The target is a death domain-containing protein from Haloarculaceae.

Target sequence: MDPLTPFDDDLIEQAAAEAGLDAVTLRERLVDHHDHAATTPGIDELVMEWRRFLPYEPLVERTADAYLLAVESSIWTEFGQQLSLSDTELRAIKSVHDAQARRVVDGSNFDGYDAMVLRR

Starting nanobody: QVQLAETGGGLVQPGGARTLSCAASESVSRFNNLGWYRQAPGKPRELVAEITSDGRTYYGDSLKGRFTISRDNAANTVNLQMNNLAPEDTALYYCNAFYEDEDSFGSYWGQGTQVTVSS

The predicted pose of the binder on its target:
Amino acid sequence: MDPLTPFDDDLIEQAAAEAGLDAVTLRERLVDHHDHAATTPGIDELVMEWRRFLPYEPLVERTADAYLLAVESSIWTEFGQQLSLSDTELRAIKSVHDAQARRVVDGSNFDGYDAMVLRR
Amino acid sequence: QVQLAETGGGLVQPGGARTLSCAASESVSRFNNLGWYRQAPGKPRELVAEITSDGRTYYGDSLKGRFTISRDNAANTVNLQMNNLAPEDTALYYCNAFYEDEDSFGSYWGQGTQVTVSS
Repeated sequence: MDPLTPFDDDLIEQAAAEAGLDAVTLRERLVDHHDHAATTPGIDELVMEWRRFLPYEPLVERTADAYLLAVESSIWTEFGQQLSLSDTELRAIKSVHDAQARRVVDGSNFDGYDAMVLRR
Repeated sequence: QVQLAETGGGLVQPGGARTLSCAASESVSRFNNLGWYRQAPGKPRELVAEITSDGRTYYGDSLKGRFTISRDNAANTVNLQMNNLAPEDTALYYCNAFYEDEDSFGSYWGQGTQVTVSS
């Protein structure tokens, strides 16, 4: 199954262009993030763990292809550190997730949190 | 839609015990997750306990083993036994039910029941 199924190609292309990154590179970094999230404890269990223990409701919406989540910026920072992402790469990934999530739901649903889209 | 109703709150002496009960308008066996959360004024909501459809349980770290969640399918309730209550347990306690299937999901909350621990 393609980890990038939830993302529209035009959003990836636009984020890569805005970041000065090659689009193939950005696609690889998006896959790297998904694969890291999926390895421990798996996407479904990660989402339920976050629902249990975060002090707010992280699950904003669910589509056939994805969970749309509201997360603290520190969660993204930790992914960036574990994947050894440059600041530019992390910002580009986050921008794709944010843009895709906002195509599905109104941005007020994130309430000052960062968006994250995980393939289900 | 799913209706959840909490009962069992009230004033309790320190060291006391209390059972909270949550009645659901649909069968409790249909939900993937059933749980109790609490929120004290000025604090974020926190997990108290959750029970999954397959019987696994999860508890908040601050409870030190004093609380037990159970599901009663015959009474169609999810219950929270609270023991050795202390002033820090004073909070509004909410029942939550989470449902997820292929086509949809839902998170449903009750109105809450107040537990107040005072001398």

All structures and mutation effects here come from computational prediction and scoring of the interface, not from measurement.

## Step 1: T57K and F98Y

Binder T57, in CDR2, has no stable target contact, while F98, in CDR3, rests against target M48, R51 and L59. The pair is computed to be strongly favorable and becomes the incumbent.

K57 stays out of contact, and Y98 keeps the same partners. Elsewhere, binder E102 gains a backbone hydrogen bond with target R120, D103 meets target A64, and S104 pairs backbones with target R62. Tyrosine may help settle CDR3, though neither mutation is tested alone.

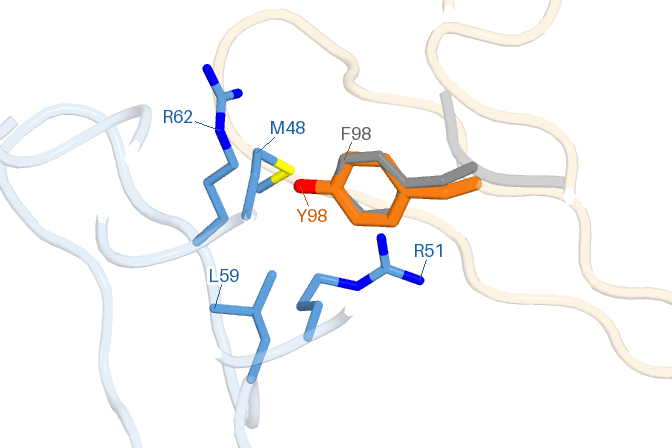
F98Y, with the old side chain gray, the new one orange, and target M48, R51, L59 and R62 blue. In every panel, a dashed line is a polar contact in that particular model; the discussion ignores those that don't recur across predictions.

## Step 2: Y98F and S107G

Binder Y98 lies against target M48, R51 and L59, and S107 grazes target R51 and E57. The variant is far inferior by the score and is discarded.

F98 no longer reaches target L59, and binder N96, E102 and D103 lose contacts. Removing the hydroxyl while adding a flexible glycine may loosen the loop.

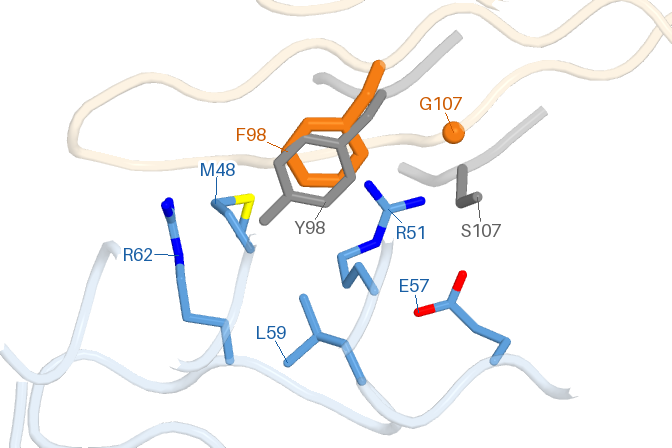
Y98F and S107G with target M48, R51, E57, L59 and R62.

## Step 3: S104T and F105L

Binder S104 pairs backbones with target R62, and F105 covers target L59 through R62. These conservative mutations are computed to be highly unfavorable.

T104 only brushes target R62, and L105 misses target V60 and E61. Branched threonine may disturb the pairing, and leucine probably covers the strand less well than a ring.

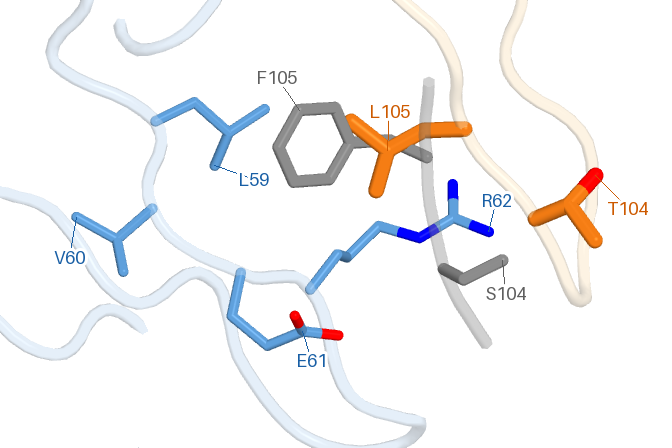
S104T and F105L beside target L59 through R62.

## Step 4: Y58K and F105Y

In CDR2, binder Y58 leans on target R52, while F105 lies along the target strand. By the score, the result falls far below the incumbent.

No reliable pose emerges, so explanations are tentative. Lysine could repel the arginine, and an added hydroxyl may not fit against the strand.

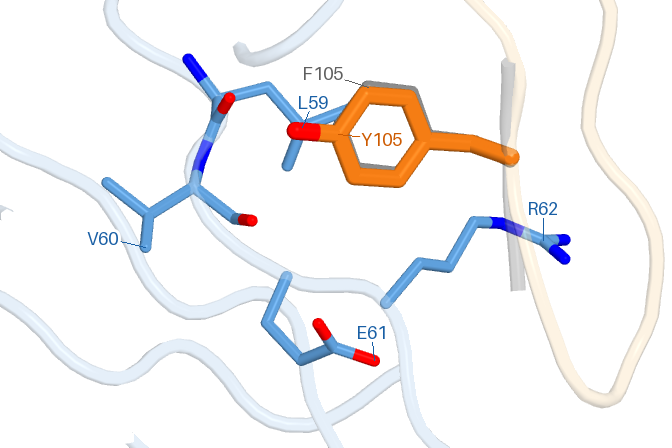
F105Y overlaid on the incumbent's pose, with target L59 through R62.

## Step 5: E100F and F105H

Binder E100 forms a salt bridge with target R62, which F105 also touches. The change is computed to be very unfavorable.

The binder's placement becomes uncertain. Phenylalanine cannot form that bridge and histidine is a more polar ring, so either could be responsible.

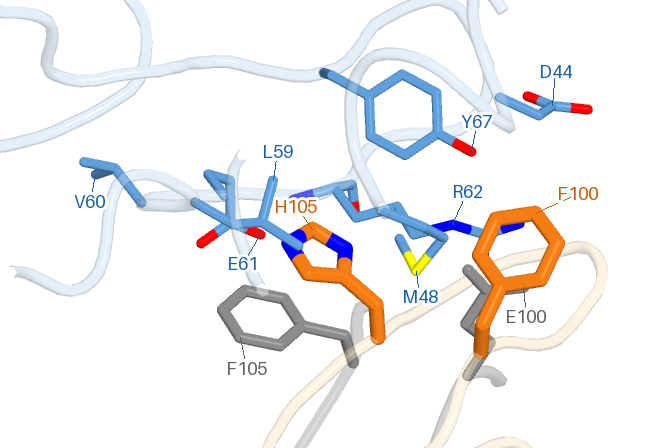
E100F and F105H on the incumbent's pose, with target residues including L59, R62 and Y67.

## Step 6: Y58D and D103H

Binder Y58 contacts target R52, while D103 touches target A64 and pairs with the charge of target R120. This design is far inferior by the score.

Its contacts cannot be assigned reliably. Aspartate might attract the arginine, but perhaps too weakly to offset losing a ring and a salt bridge.

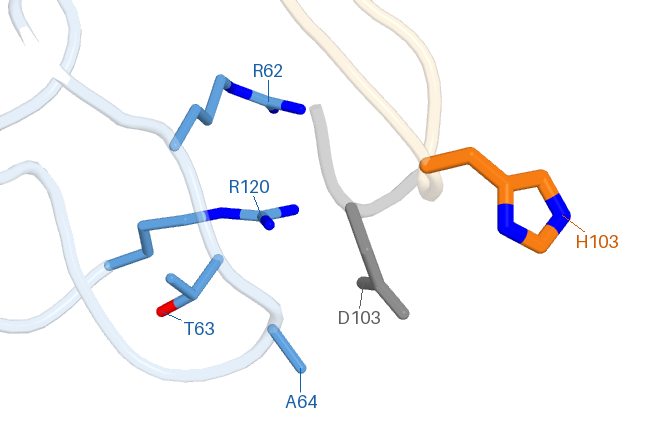
D103H on the incumbent's pose, with target R62, T63, A64 and R120.

## Step 7: N33E and T52L

Binder N33, in CDR1, skims target M48 and R52, and binder T52 has no regular partner. The pair is computed to be strongly unfavorable.

The pose is unresolved, and the sparse original contacts do not explain so large a loss.

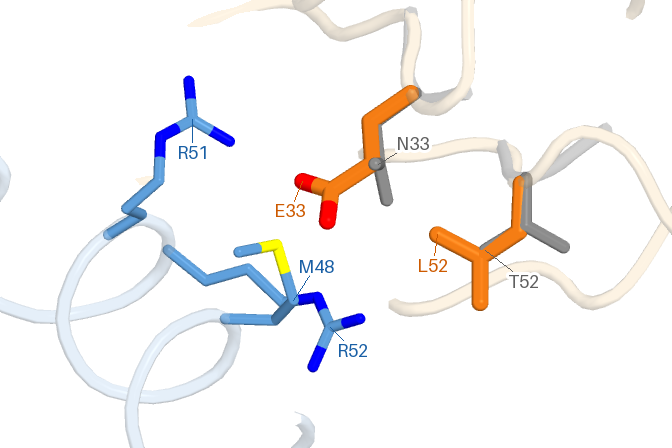
N33E and T52L on the incumbent's pose, with target M48, R51 and R52.

## Step 8: S104E and S107D

Acids replace the binder serine paired with target R62 and the one near target R51 and E57. The score rates the variant markedly inferior.

D107 gains a salt bridge with target R51 but sits near the like charge of E57. E104 keeps a hydrogen bond to target R62 without the backbone pairing, and binder N96 loses its bond to target R51. The new bridge apparently cannot cover these costs.

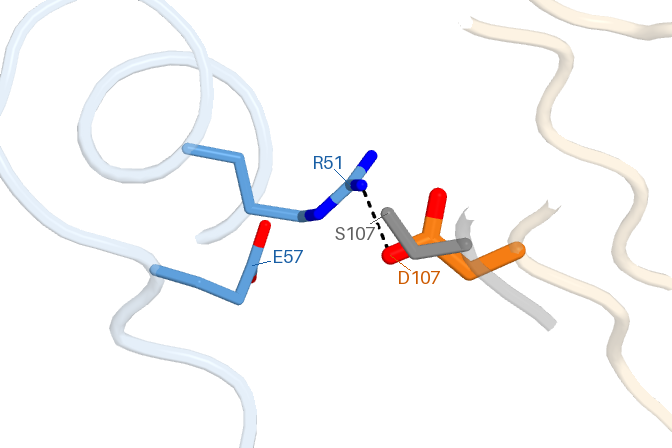
S107D with target R51 and E57.

## Step 9: Y58R and D103S

Binder Y58 rests on target R52, and D103 reaches target A64 and R120. Replacing both is computed to be highly unfavorable.

No dependable arrangement is predicted. Plausibly, the two arginines repel each other, while serine gives up a salt bridge.

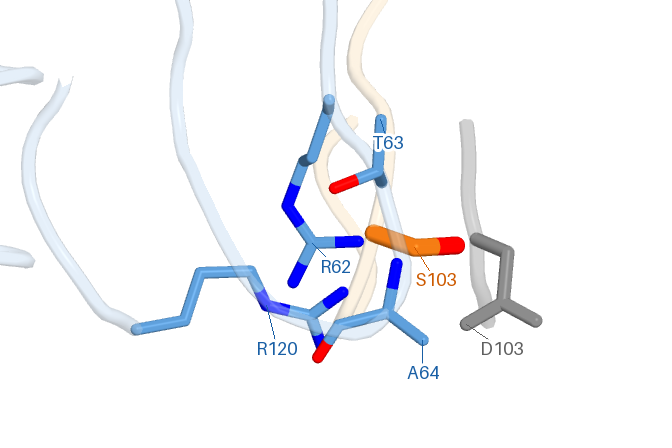
D103S on the incumbent's pose, with target R62, T63, A64 and R120.

## Step 10: F105R and S107D

Binder F105 spans target L59 through R62, and S107 lightly touches target R51 and E57. The outcome is much inferior by the score.

The pose is uncertain, but putting a charge where a nonpolar ring meets the strand is probably costly.

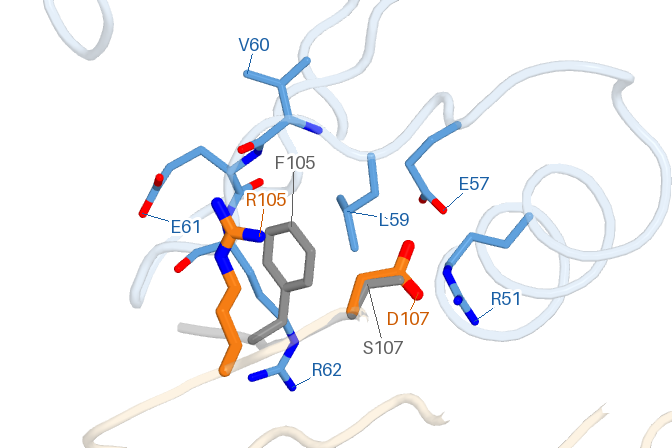
F105R and S107D on the incumbent's pose, with target R51, E57 and L59 through R62.

## Step 11: D54N and G106S

Neither binder D54, in CDR2, nor G106, in CDR3, holds a lasting target contact. The pair is computed to be favorable and joins T57K and F98Y in the incumbent.

The new residues also lack stable partners, so contacts do not explain the gain. Serine might stiffen CDR3, or removing a charge might help.

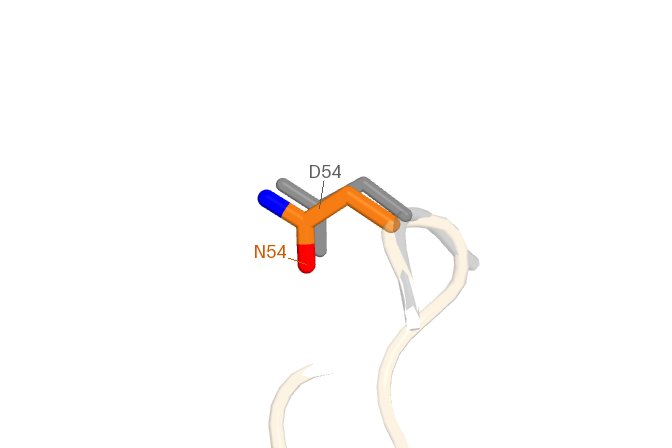
D54N, with no target residue near enough to draw.

## Step 12: N33S and Y58L

Binder N33 now grazes target M48, R51 and R52, and Y58 still meets target R52. Against the new incumbent, the variant is far inferior by the score.

It has no trustworthy pose. Leucine lacks the flat face that tyrosine can offer an arginine, which may contribute.

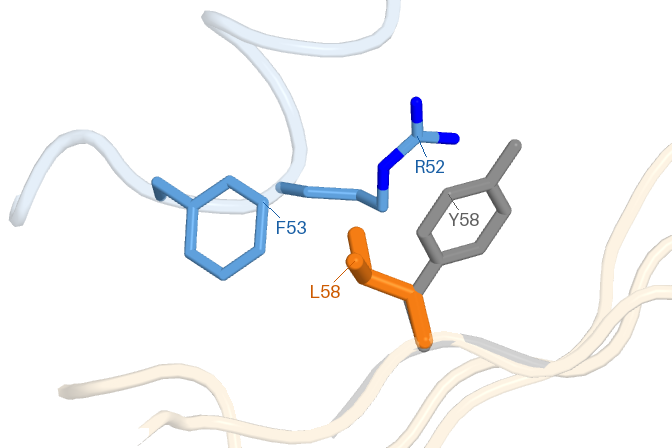
Y58L on the incumbent's pose, with target R52 and F53.

## Step 13: Y58T and F105E

These mutations replace the binder rings lying on target R52 and on target L59 through R62. They are computed to be very unfavorable.

The complex is poorly defined. Threonine may be too short to reach, and glutamate could be repelled by target E61.

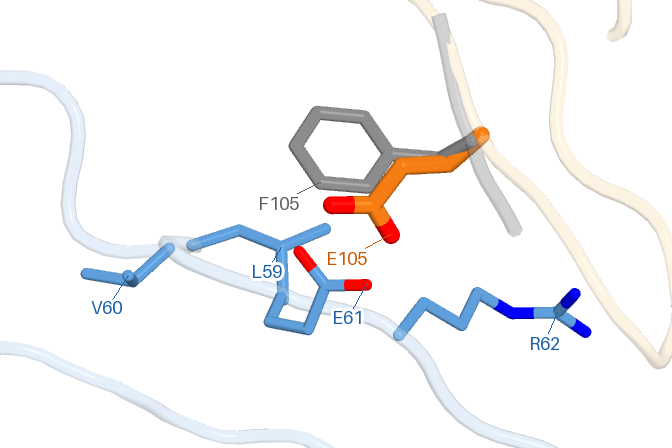
F105E on the incumbent's pose, with target L59 through R62.

## Step 14: Y58E and N96D

Binder Y58 touches target R52, and N96 hydrogen-bonds to target R51. The design proves greatly inferior by the score.

No clear pose results. Although both acids are introduced near arginines, opposite charge seems a poor substitute for the existing shape and hydrogen bonding.

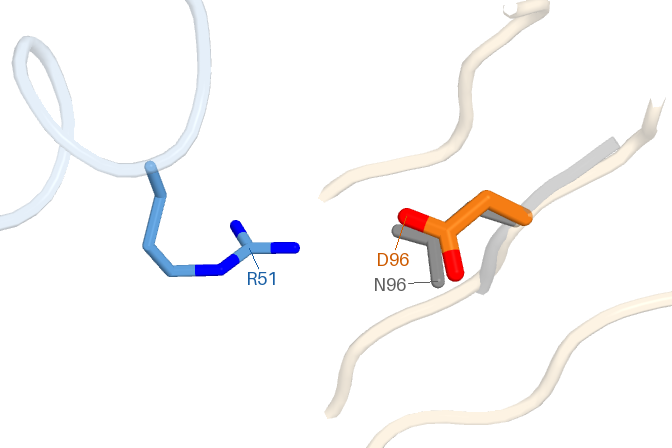
N96D on the incumbent's pose, with target R51.

## Step 15: D101F and S104P

Binder D101 and S104 both engage target R62 through backbone hydrogen bonds. The computed effect is strongly unfavorable.

New contacts cannot be read with confidence. Proline has no backbone NH and restricts the chain, so it may break the pairing.

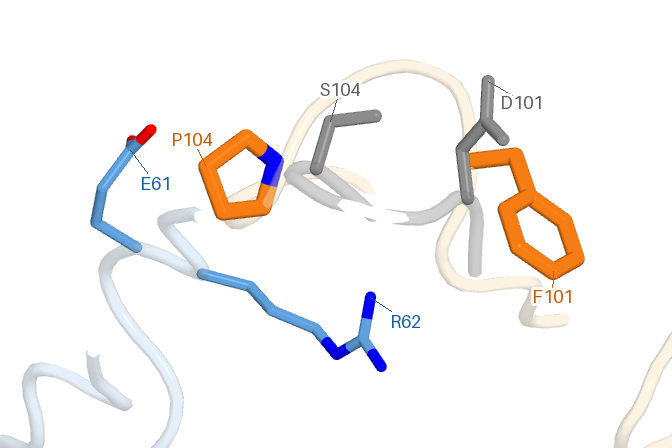
D101F and S104P on the incumbent's pose, with target E61 and R62.

## Step 16: E50M and F105M

Binder E50 forms salt bridges with target R51 and R52, while F105 covers the target strand. The double methionine is far inferior by the score.

Its placement is unreliable. Methionine supplies neither a charge nor a rigid ring, and either loss could matter.

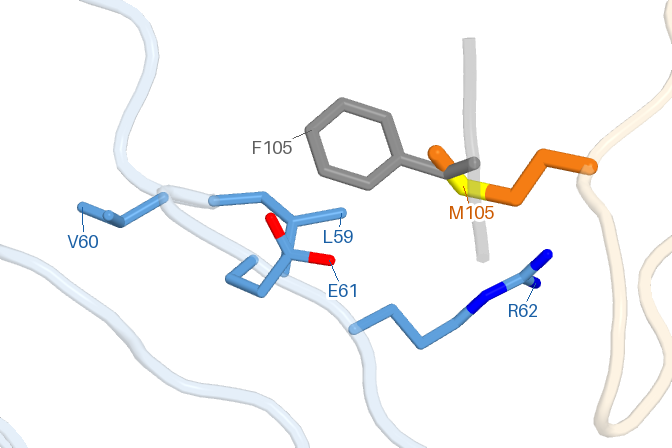
F105M with target L59 through R62.

## Step 17: Y58E and S107D

Binder Y58 sits against target R52, and S107 just reaches target R51. This combination is computed to be highly unfavorable.

The prediction settles on no firm pose. As in steps 8 and 14, extra acids near these arginines appear not to repay what they displace.

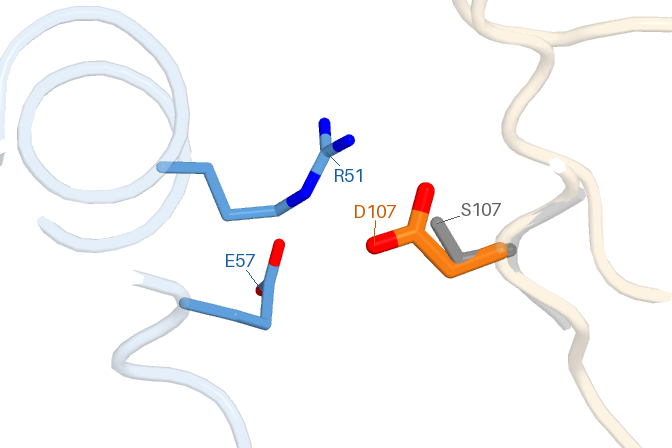
S107D on the incumbent's pose, with target R51 and E57.

## Step 18: Y98F and S106G

Both mutations restore starting residues. Binder Y98 contacts target M48, R51 and L59, while S106 has no stable partner. The reversion is much inferior by the score.

F98 keeps those contacts, but binder D103 leaves target T63 and A64, and S104 loses its backbone pairing. Binder E100 and E102 gain hydrogen bonds to target Y67 and R62, respectively. The shifts suggest that Y98, S106 or both help shape CDR3.

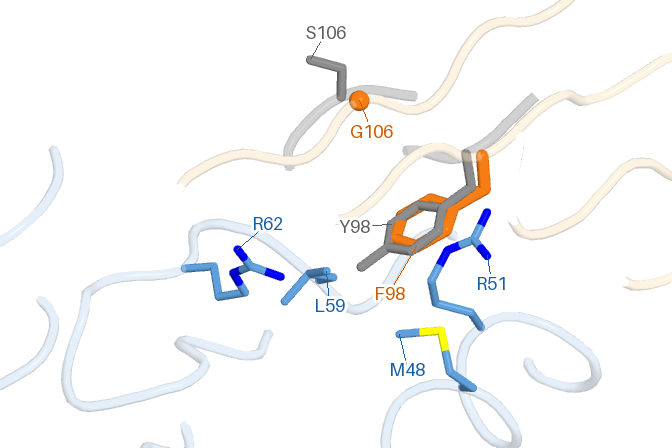
Y98F and S106G with target M48, R51, L59 and R62.

## What the predictions favor

The best design comes from step 11. It carries T57K, F98Y, D54N and G106S, has a confidently predicted interface, and is far superior to the start by the score.

Final sequence: QVQLAETGGGLVQPGGARTLSCAASESVSRFNNLGWYRQAPGKPRELVAEITSNGRKYYGDSLKGRFTISRDNAANTVNLQMNNLAPEDTALYYCNAYYEDEDSFSSYWGQGTQVTVSS

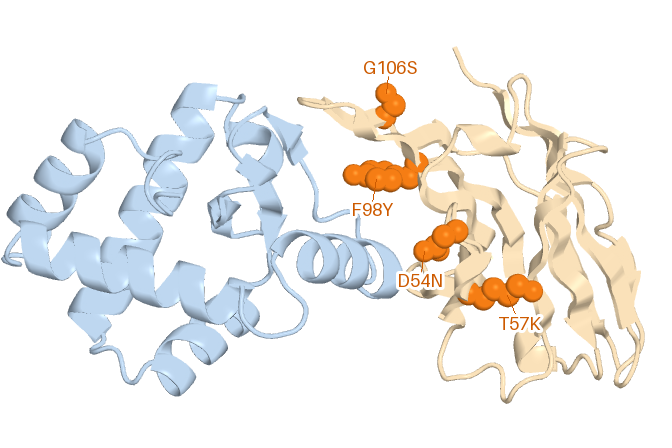
The final complex, with the target pale blue, the binder pale orange and mutated side chains as orange spheres.

The predictions favor a CDR3 fitted along the target strand: a nonpolar ring at binder position 105, a small serine at 104 pairing backbones with target R62, an acid at 100 for that same arginine, and D103 against target T63 and A64.

At the target helix bearing M48, R51 and R52, they favor tyrosines at binder positions 58 and 98, an acid at 50 and a neutral amide at 96. Binder framework residues P44, R45 and L47, never varied here, add contacts with target R52, F53, P55 and Y56.

The predictions argue against replacing binder Y58 or F105, disturbing the backbone at 104, or adding acids merely because arginines are nearby. The gains come from keeping the contacting side chains nearly intact and adjusting their surroundings. Because every step changes two residues, each single-position preference remains an inference.